# Fitting a minibinder to a DUF3024 protein

The surface this binder covers on a bacterial DUF3024 domain-containing protein consists mostly of strands and loops, with charged side chains scattered among aromatic ones. Every effect on binding described here, like every structure, is computed rather than measured.

The target sequence: MAVYKGIYGHQRYVPCDMITRCYEPREEKVAFTEIETHKIRKLVGMLCQKRSPEHIRDKLRCEYRIQNQDVIIFEVRPQWNNPSEETWAPFAKLKFIRSKNHWRLFWQRADMKWHKYGPLDSSRSLEELVAEIDADTHGCFFG

The 66-residue starting binder: QLFRRLLRYLIRHNPEIQYYYEKGDYELVYRLAKREIRIMRQALEELLAGAAAAADADDDDDDDDQ

Predicted complex (target, then binder):
């Protein structure tokens, strides 16, 4: 059974290796530089660390992945009936637009599609967008 | 009071939440229930509003403000 074919018929979650396949880059032109990657790791990684408290981290945590110019943030947990496997449920995407030197913020709704985050859909400041995700004043990211 | 009713419903009918409830992992039950209720609300909103038309395609080009 192809994992990607089953995603719509199952919960919105995907296994970790399926996430890599789903988000495989089509274009190689513009990778993040080492400086940019370091900034992403610092800001988004700290968000994920904050949202993964130690006492529950082995059962529910936040992770991110960089793919091309996208930073995708996931809720991750072991499958309750197959704990050697994990589910990775994407809920936020930060897309860097190089021509405009800014970031755009998307959230994933129950339809499994990316929607612009209306309250703050773009910013030149990655810090501002990460803070908006963490504040989650509209219940779009952490609920 | 609606959240508490939905939580009881999820404990009885959602196998994952039921599993953790029976193990006594009540903080995890609460966190998972909040997530499920969020998803249920979003799905209802999409049904009522036809919200698929509001989804933006993932815009990969550099002139995405257009």
């Amino acid at each position: 059974m192809a994992v990607y074919k089953g995603i719509y018929g199952h919960q919105r979650y995907v296994p970790c290796d399926m996430i890599t396949r789903c988000y495989e880059p089509r274009e190689e032109k513009v990778a993040f530089t080492e400086i940019e990657t370091h900034k992403i790791r610092k800001l988004v990684g700290m968000l994920c660390q904050k949202r993964s408290p130690e006492h529950i981290r082995d059962k529910l945590r936040c992770e991110y992945r960089i793919q091309n110019q996208d930073v995708i943030i996931f809720e991750v947990r072991p499958q309750w009936n197959n704990p050697s496997e994990e589910t990775w449920a994407p809920f936020a995407k930060l897309k860097f637009i190089r021509s405009k030197n800014h970031w755009r913020l998307f959230w994933q709704r129950a339809d499994m599609k990316w929607h612009k985050y209306g309250p703050l859909d773009s910013s030149r400041s990655l810090e501002e967008l990460v803070a908006e995700i963490d504040a989650d004043t509209h219940g779009c990211f952490f609920g | 009071q609606l959240f508490r009713r939905l939580l009881r419903y999820l404990i009885r009918h959602n196998p994952e939440i039921q599993y953790y409830y029976e193990k006594g992992d009540y903080e995890l039950v609460y966190r998972l229930a909040k997530r499920e209720i969020r998803i249920m609300r979003q799905a209802l909103e999409e049904l009522l509003a036809g919200a698929a038309a509001a989804a933006d395609a993932d815009d990969d080009d550099d002139d995405d403000d257009q």

The binder's helix 2 rests against target W80, its helix 3 runs from target H55 to D111, and its acidic tail reaches target K100 and R104. Each variant changes the incumbent, the best binder so far, which stays unless it is beaten.

## The acidic tail and the central helices

What does D59→E + D62→S do in the tail? It leaves the modelled chance of binding about the same. Neither position holds the target steadily before or after, although binder D63 gains a salt bridge to target R104.

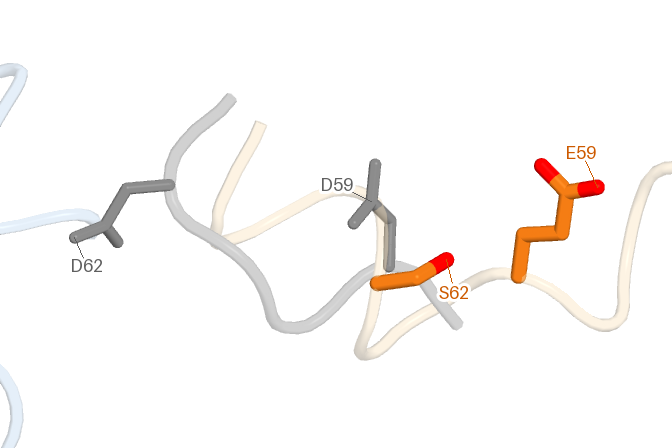
D59→E + D62→S, with old side chains gray and new ones orange; target residues, blue in other close-ups, are too distant to appear. Each close-up shows one of several predicted models, with close polar atoms joined by dashes; the text follows the consensus of the predictions, so the two can differ.

How does R35→H fare in helix 3? By the model, it is less likely to bind. Arginine forms a salt bridge with target E75, whereas with histidine the binder cannot be placed reliably. The shorter, mostly neutral ring probably lacks the necessary reach and charge.

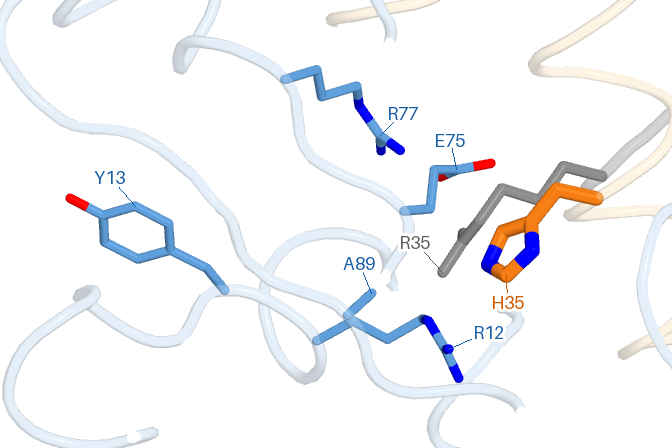
R35→H with target R12, E75 and R77.

What about D59→E alone? Binding is predicted to be about as likely as before. Neither acid has a steady partner, though binder E46 stops leaning on target D111.

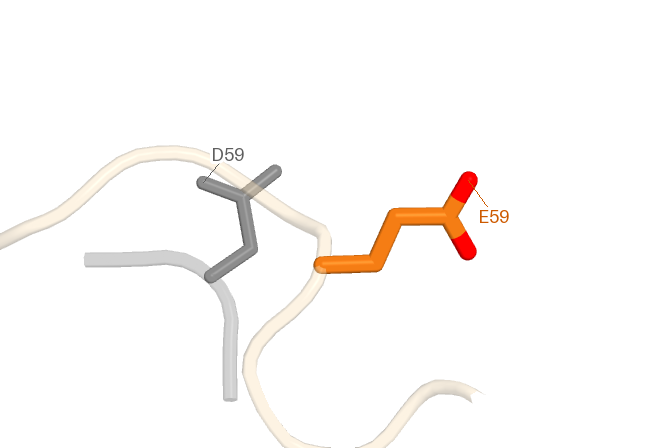
D59→E, with no target residue close enough to draw.

What follows from E16→V + D63→S, in helix 2 and the tail? The model finds binding far less likely. Binder E16 pairs with target R77 and lies against target W80, while binder D63 has no steady partner. The variant's placement is uncertain. Losing the glutamate is the likelier cause, though it is not isolated.

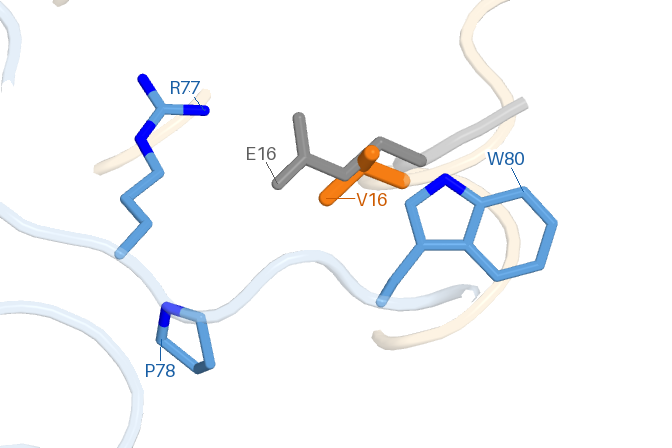
E16→V with target R77, P78 and W80.

And R38→Q + D64→A, in helix 3 and the tail? The computed prospects hardly move. Glutamine settles against target G139, which arginine only brushes, while alanine loosens the contact with target I97. The binder shifts, bringing its K34 against target G143, so gains may offset losses.

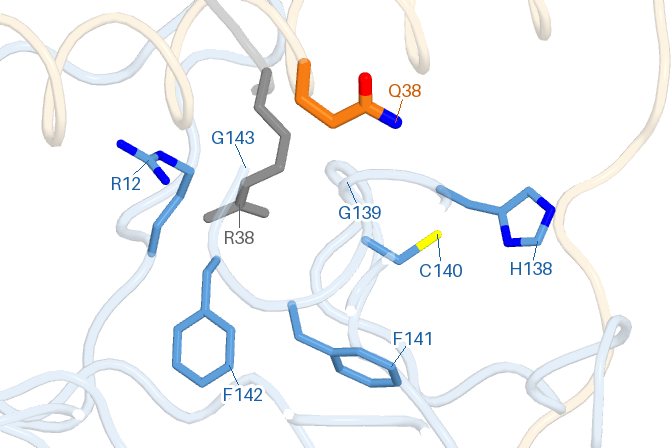
R38→Q with target residues H138 to G143.

## Helix 3 and the tryptophan contacts

What happens with R5→T + Q42→D, in helices 1 and 3? This variant is more likely to bind, by the model, and becomes the incumbent. Binder position 5 has no steady contact either way. Aspartate keeps glutamine's contact with target W107 and hydrogen bond to the target A110 backbone, and adds a salt bridge to target R109. That pairing plausibly explains the gain, though binder A54 and D58 also pick up target H115 and W114, respectively.

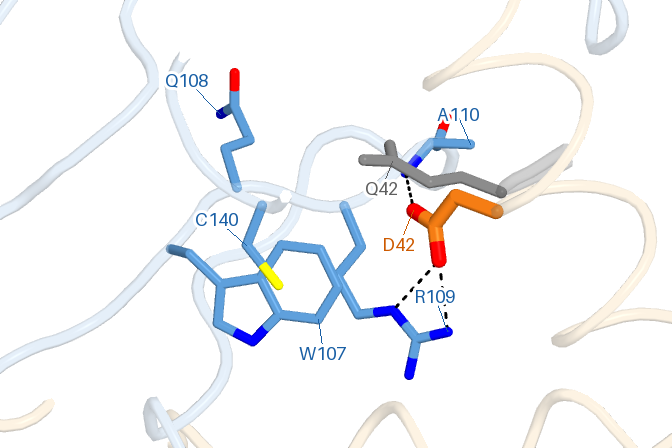
Q42→D with target W107, R109 and A110.

How does Y20→I + D42→W, in helices 2 and 3, compare? Its predicted chance of binding is far lower. Isoleucine loses tyrosine's contact with target W80. Tryptophan touches target W107 and C140 but gives up the salt bridge to target R109, as does binder E45 in the shifted complex. Either change could be responsible.

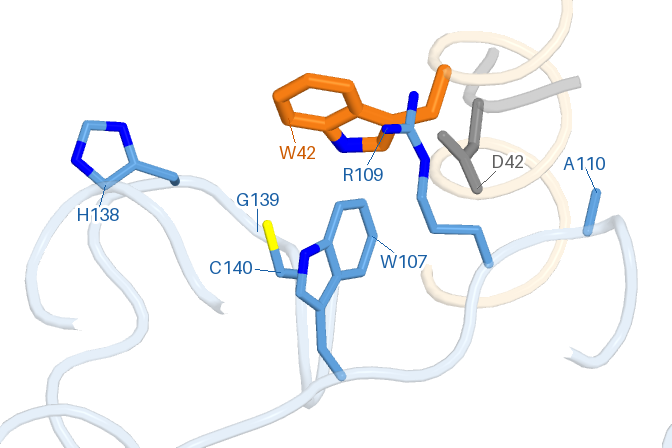
D42→W with target W107, R109 and C140.

What comes of P15→A + E16→L in helix 2? Binding becomes far less likely in the model. Both original residues rest on target W80, and the variant has no dependable placement. Leucine, like valine, cannot pair with target R77, which again suggests that the glutamate matters.

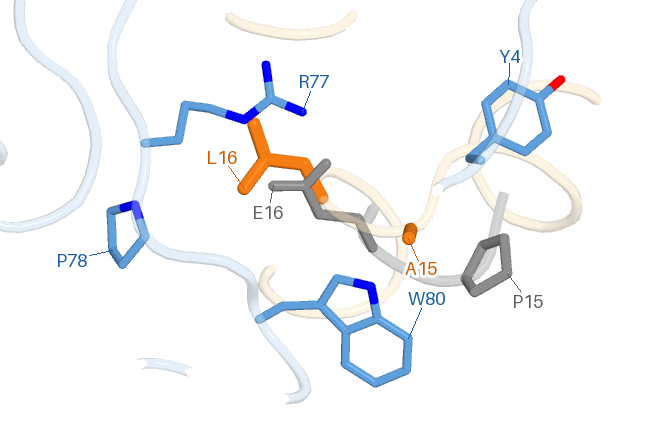
P15→A + E16→L, overlaid on the earlier pose, with target R77 and W80.

Where does R35→W + D58→E, in helices 3 and 4, lead? The model makes it far less likely to bind. Tryptophan lies against target E75, F91 and F142 but cannot keep arginine's salt bridge. Glutamate loses aspartate's bridge to target K93 and only grazes target W114. Aromatic contact apparently fails to repay these losses.

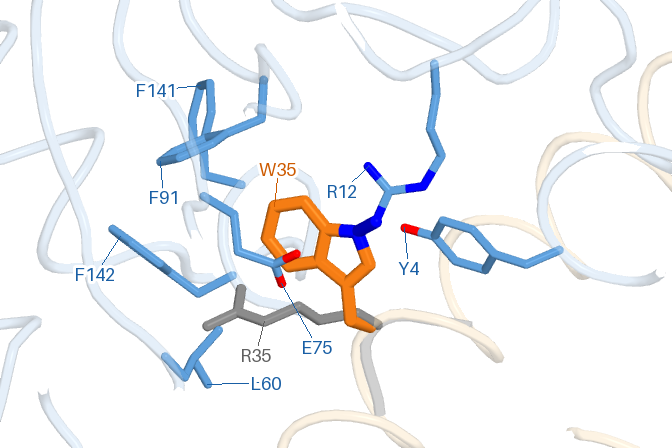
R35→W with target E75, F91 and F142.

What of N14→T + P15→Q, at the start of helix 2? This pair is computed to be less likely to bind. Binder position 14 has no steady partner either way, and glutamine touches target W80 as proline does. The binder shifts, but the contacts offer no clear explanation.

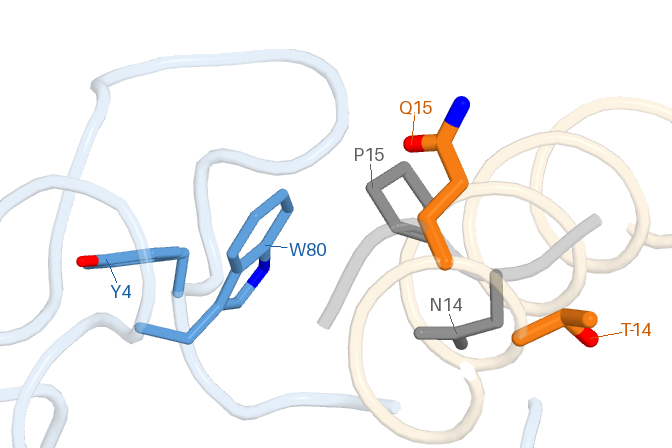
N14→T + P15→Q with target Y4 and W80.

## The target's loops

How does helix 3 take E27→R + E46→D? The modelled likelihood of binding drops sharply. Arginine keeps the hydrogen bond to target H55 and aspartate the salt bridge to target R109, but both lose close packing. The binder moves and its D42 lets go of target A110, so the cost may be spread along the helix.

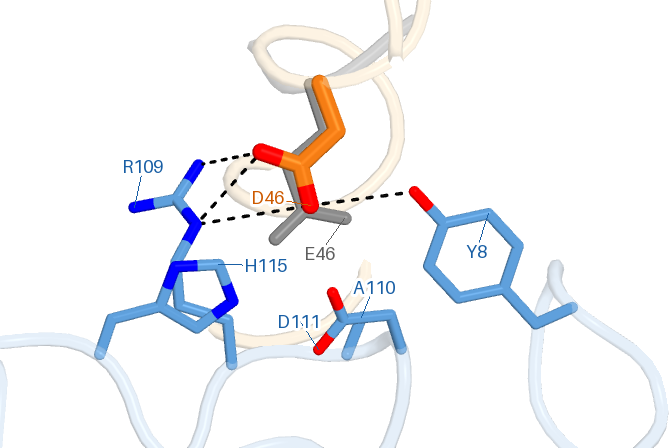
E46→D with target R109, A110 and D111.

What does K34→A do in the same helix? It makes binding less likely, by the model. Lysine lies against the target's last residue, G143, which alanine scarcely reaches, and helix 4 loses contacts with target W114 and H115. Side-chain length seems useful here.

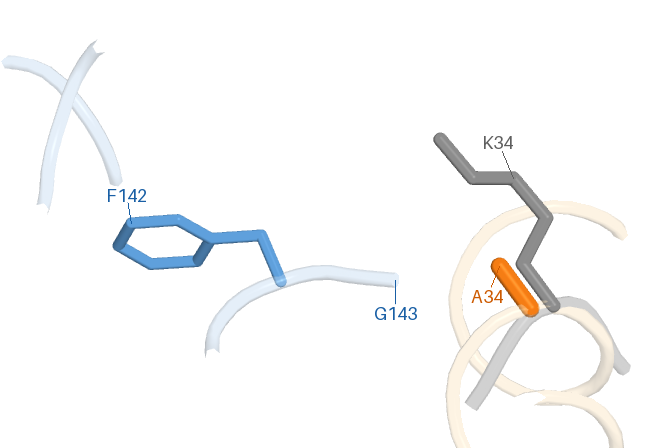
K34→A with target F142 and G143.

And P15→Q on its own? The model rates it less likely to bind. Contact with target W80 survives, but the binder shifts and its A54 loses a backbone hydrogen bond to target H115. Proline's rigidity may help set the start of helix 2.

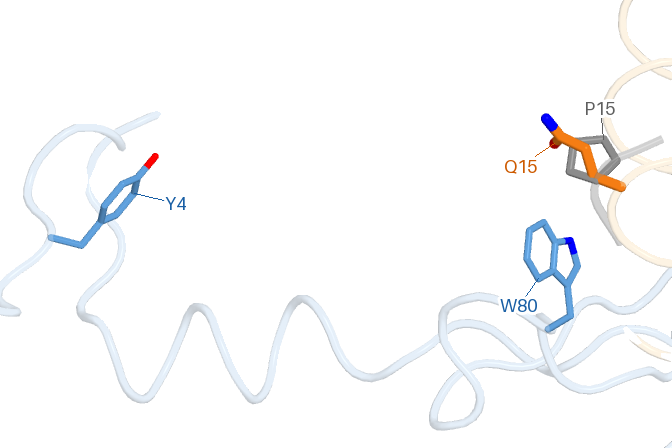
P15→Q with target Y4 and W80.

What results from I39→V + D62→A, in helix 3 and the tail? Predicted binding stays about as likely. The smaller valine loses isoleucine's contact with target R12, and binder position 62 remains free. The binder shifts and helix 4 again loses contacts with target W114 and H115, suggesting that these are dispensable.

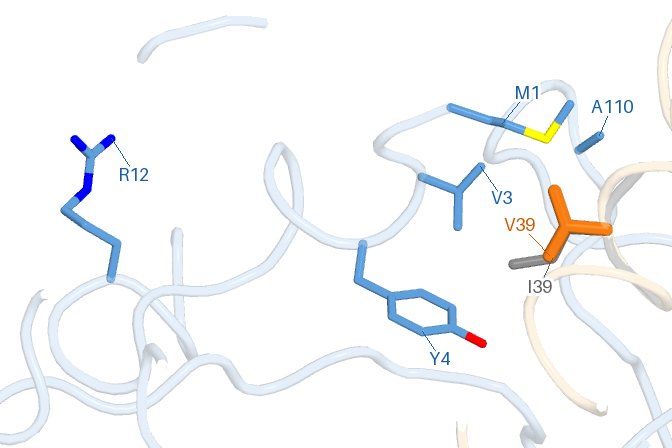
I39→V with target Y4, R12 and A110.

## The far end of helix 3 and the tail

How does D42→N + A57→D, in helices 3 and 4, turn out? It is less likely to bind, according to the model. Neutral asparagine keeps target W107 but loses target R109 and A110. The new aspartate hydrogen-bonds to target H115, which alanine merely touches, but sits near the like-charged target D111. Lost attraction and added repulsion may both contribute.

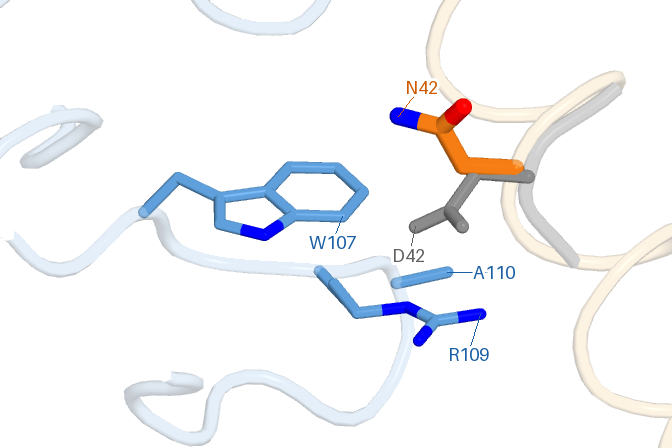
D42→N with target W107, R109 and A110.

What about N14→A + E46→M, before helix 2 and in helix 3? The model favors it as more likely to bind, making it the incumbent. Binder position 14 still has no steady contact. Methionine lies along target R109 and D111 as glutamate does, giving up a salt bridge to the former but escaping repulsion from the latter. That trade may be the benefit, though the alanine could contribute.

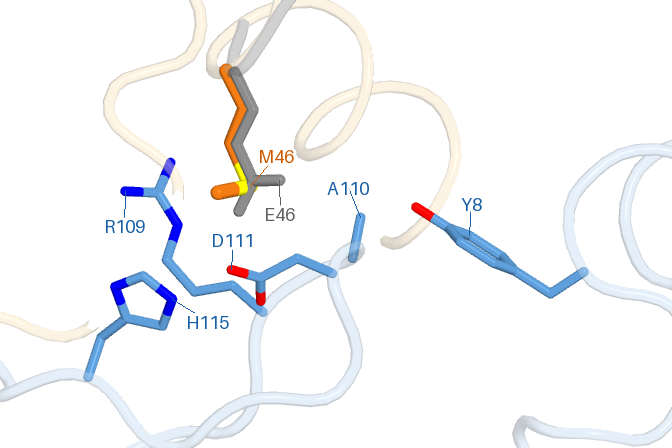
E46→M with target R109 and D111.

What is the effect of R41→Y in helix 3? The computed chance of binding rises, and this variant takes over as incumbent. Arginine only skims target G139 and tyrosine has no steady contact, so the effect looks indirect. In the shifted complex, binder R35 leaves target E75 to hydrogen-bond with the target C140 backbone, and binder R38 bonds to the target H138 backbone.

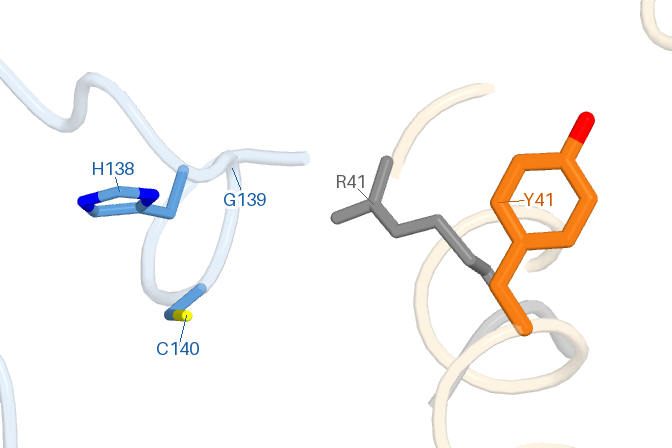
R41→Y with target H138, G139 and C140.

What if D42→E lengthens that acid by one carbon? By the model, binding is far less likely. Glutamate keeps aspartate's contacts with target W107, R109 and A110, yet binder R35 and R38 lose their hydrogen bonds to the target backbone. Binder R35 returns to target E75, near the like-charged target R12. The extra length may disturb the fit further along the helix.

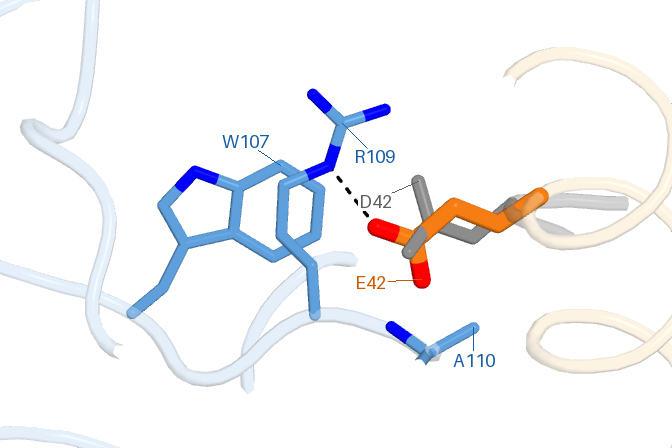
D42→E with target W107, R109 and A110.

How does the tail respond to D64→Y? The model sees little difference in the chance of binding. Aspartate's salt bridges to target K100 and R104 vanish and tyrosine finds no steady partner, so those bridges probably add little.

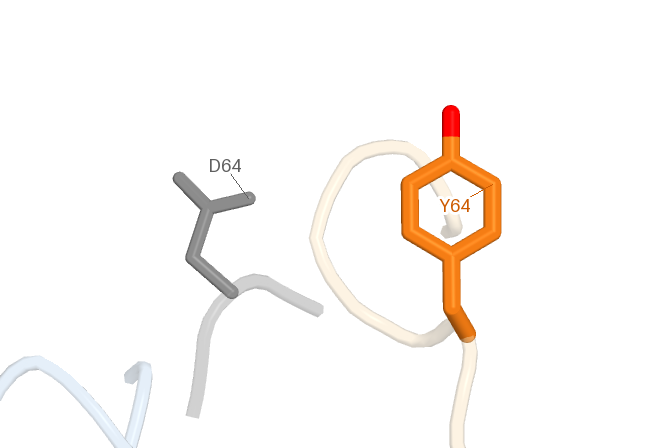
D64→Y, with no target residue close enough to draw.

## The whole interface

The best design carries R5→T + N14→A + R41→Y + Q42→D + E46→M. It is far more likely to bind than the starting binder, by the model, and its interface is predicted with confidence.

Its sequence: QLFRTLLRYLIRHAPEIQYYYEKGDYELVYRLAKREIRIMYDALEMLLAGAAAAADADDDDDDDDQ

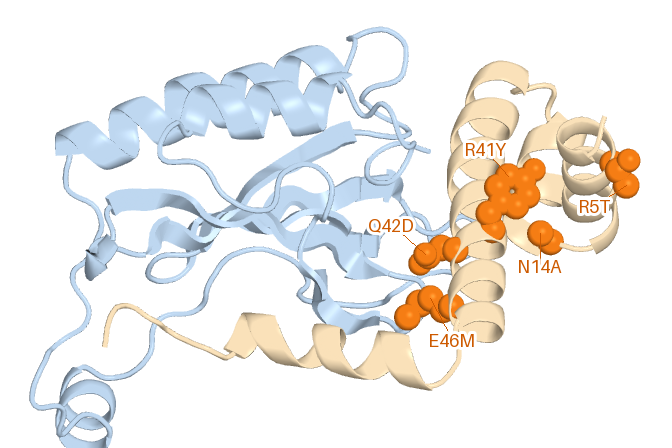
The final complex, with the target pale blue, the binder pale orange and side chains that differ from the start as orange spheres.

The predictions favor a binder anchored by helices 2 and 3. In helix 2, that means rigid P15 and aromatic Y19 and Y20 around target W80, with acidic E16 facing target R77. Binder D25, E27, L28 and R31 cover the target loop from H55 to L60 with polar and nonpolar contacts. Further along helix 3, long, basic K34, R35 and R38 meet the target's C-terminal loop. A short acid at binder position 42 pairs with target R109, helped by binder E45. Tyrosine is favored over arginine at binder position 41, and neutral M46 appears to suit the spot beside target D111.

The modelled results argue against hydrophobic replacements for binder E16, rings at position 35, trimming K34, and a longer, bulkier or neutral replacement for D42. The tail, at binder positions 59, 62 and 64, appears much more tolerant.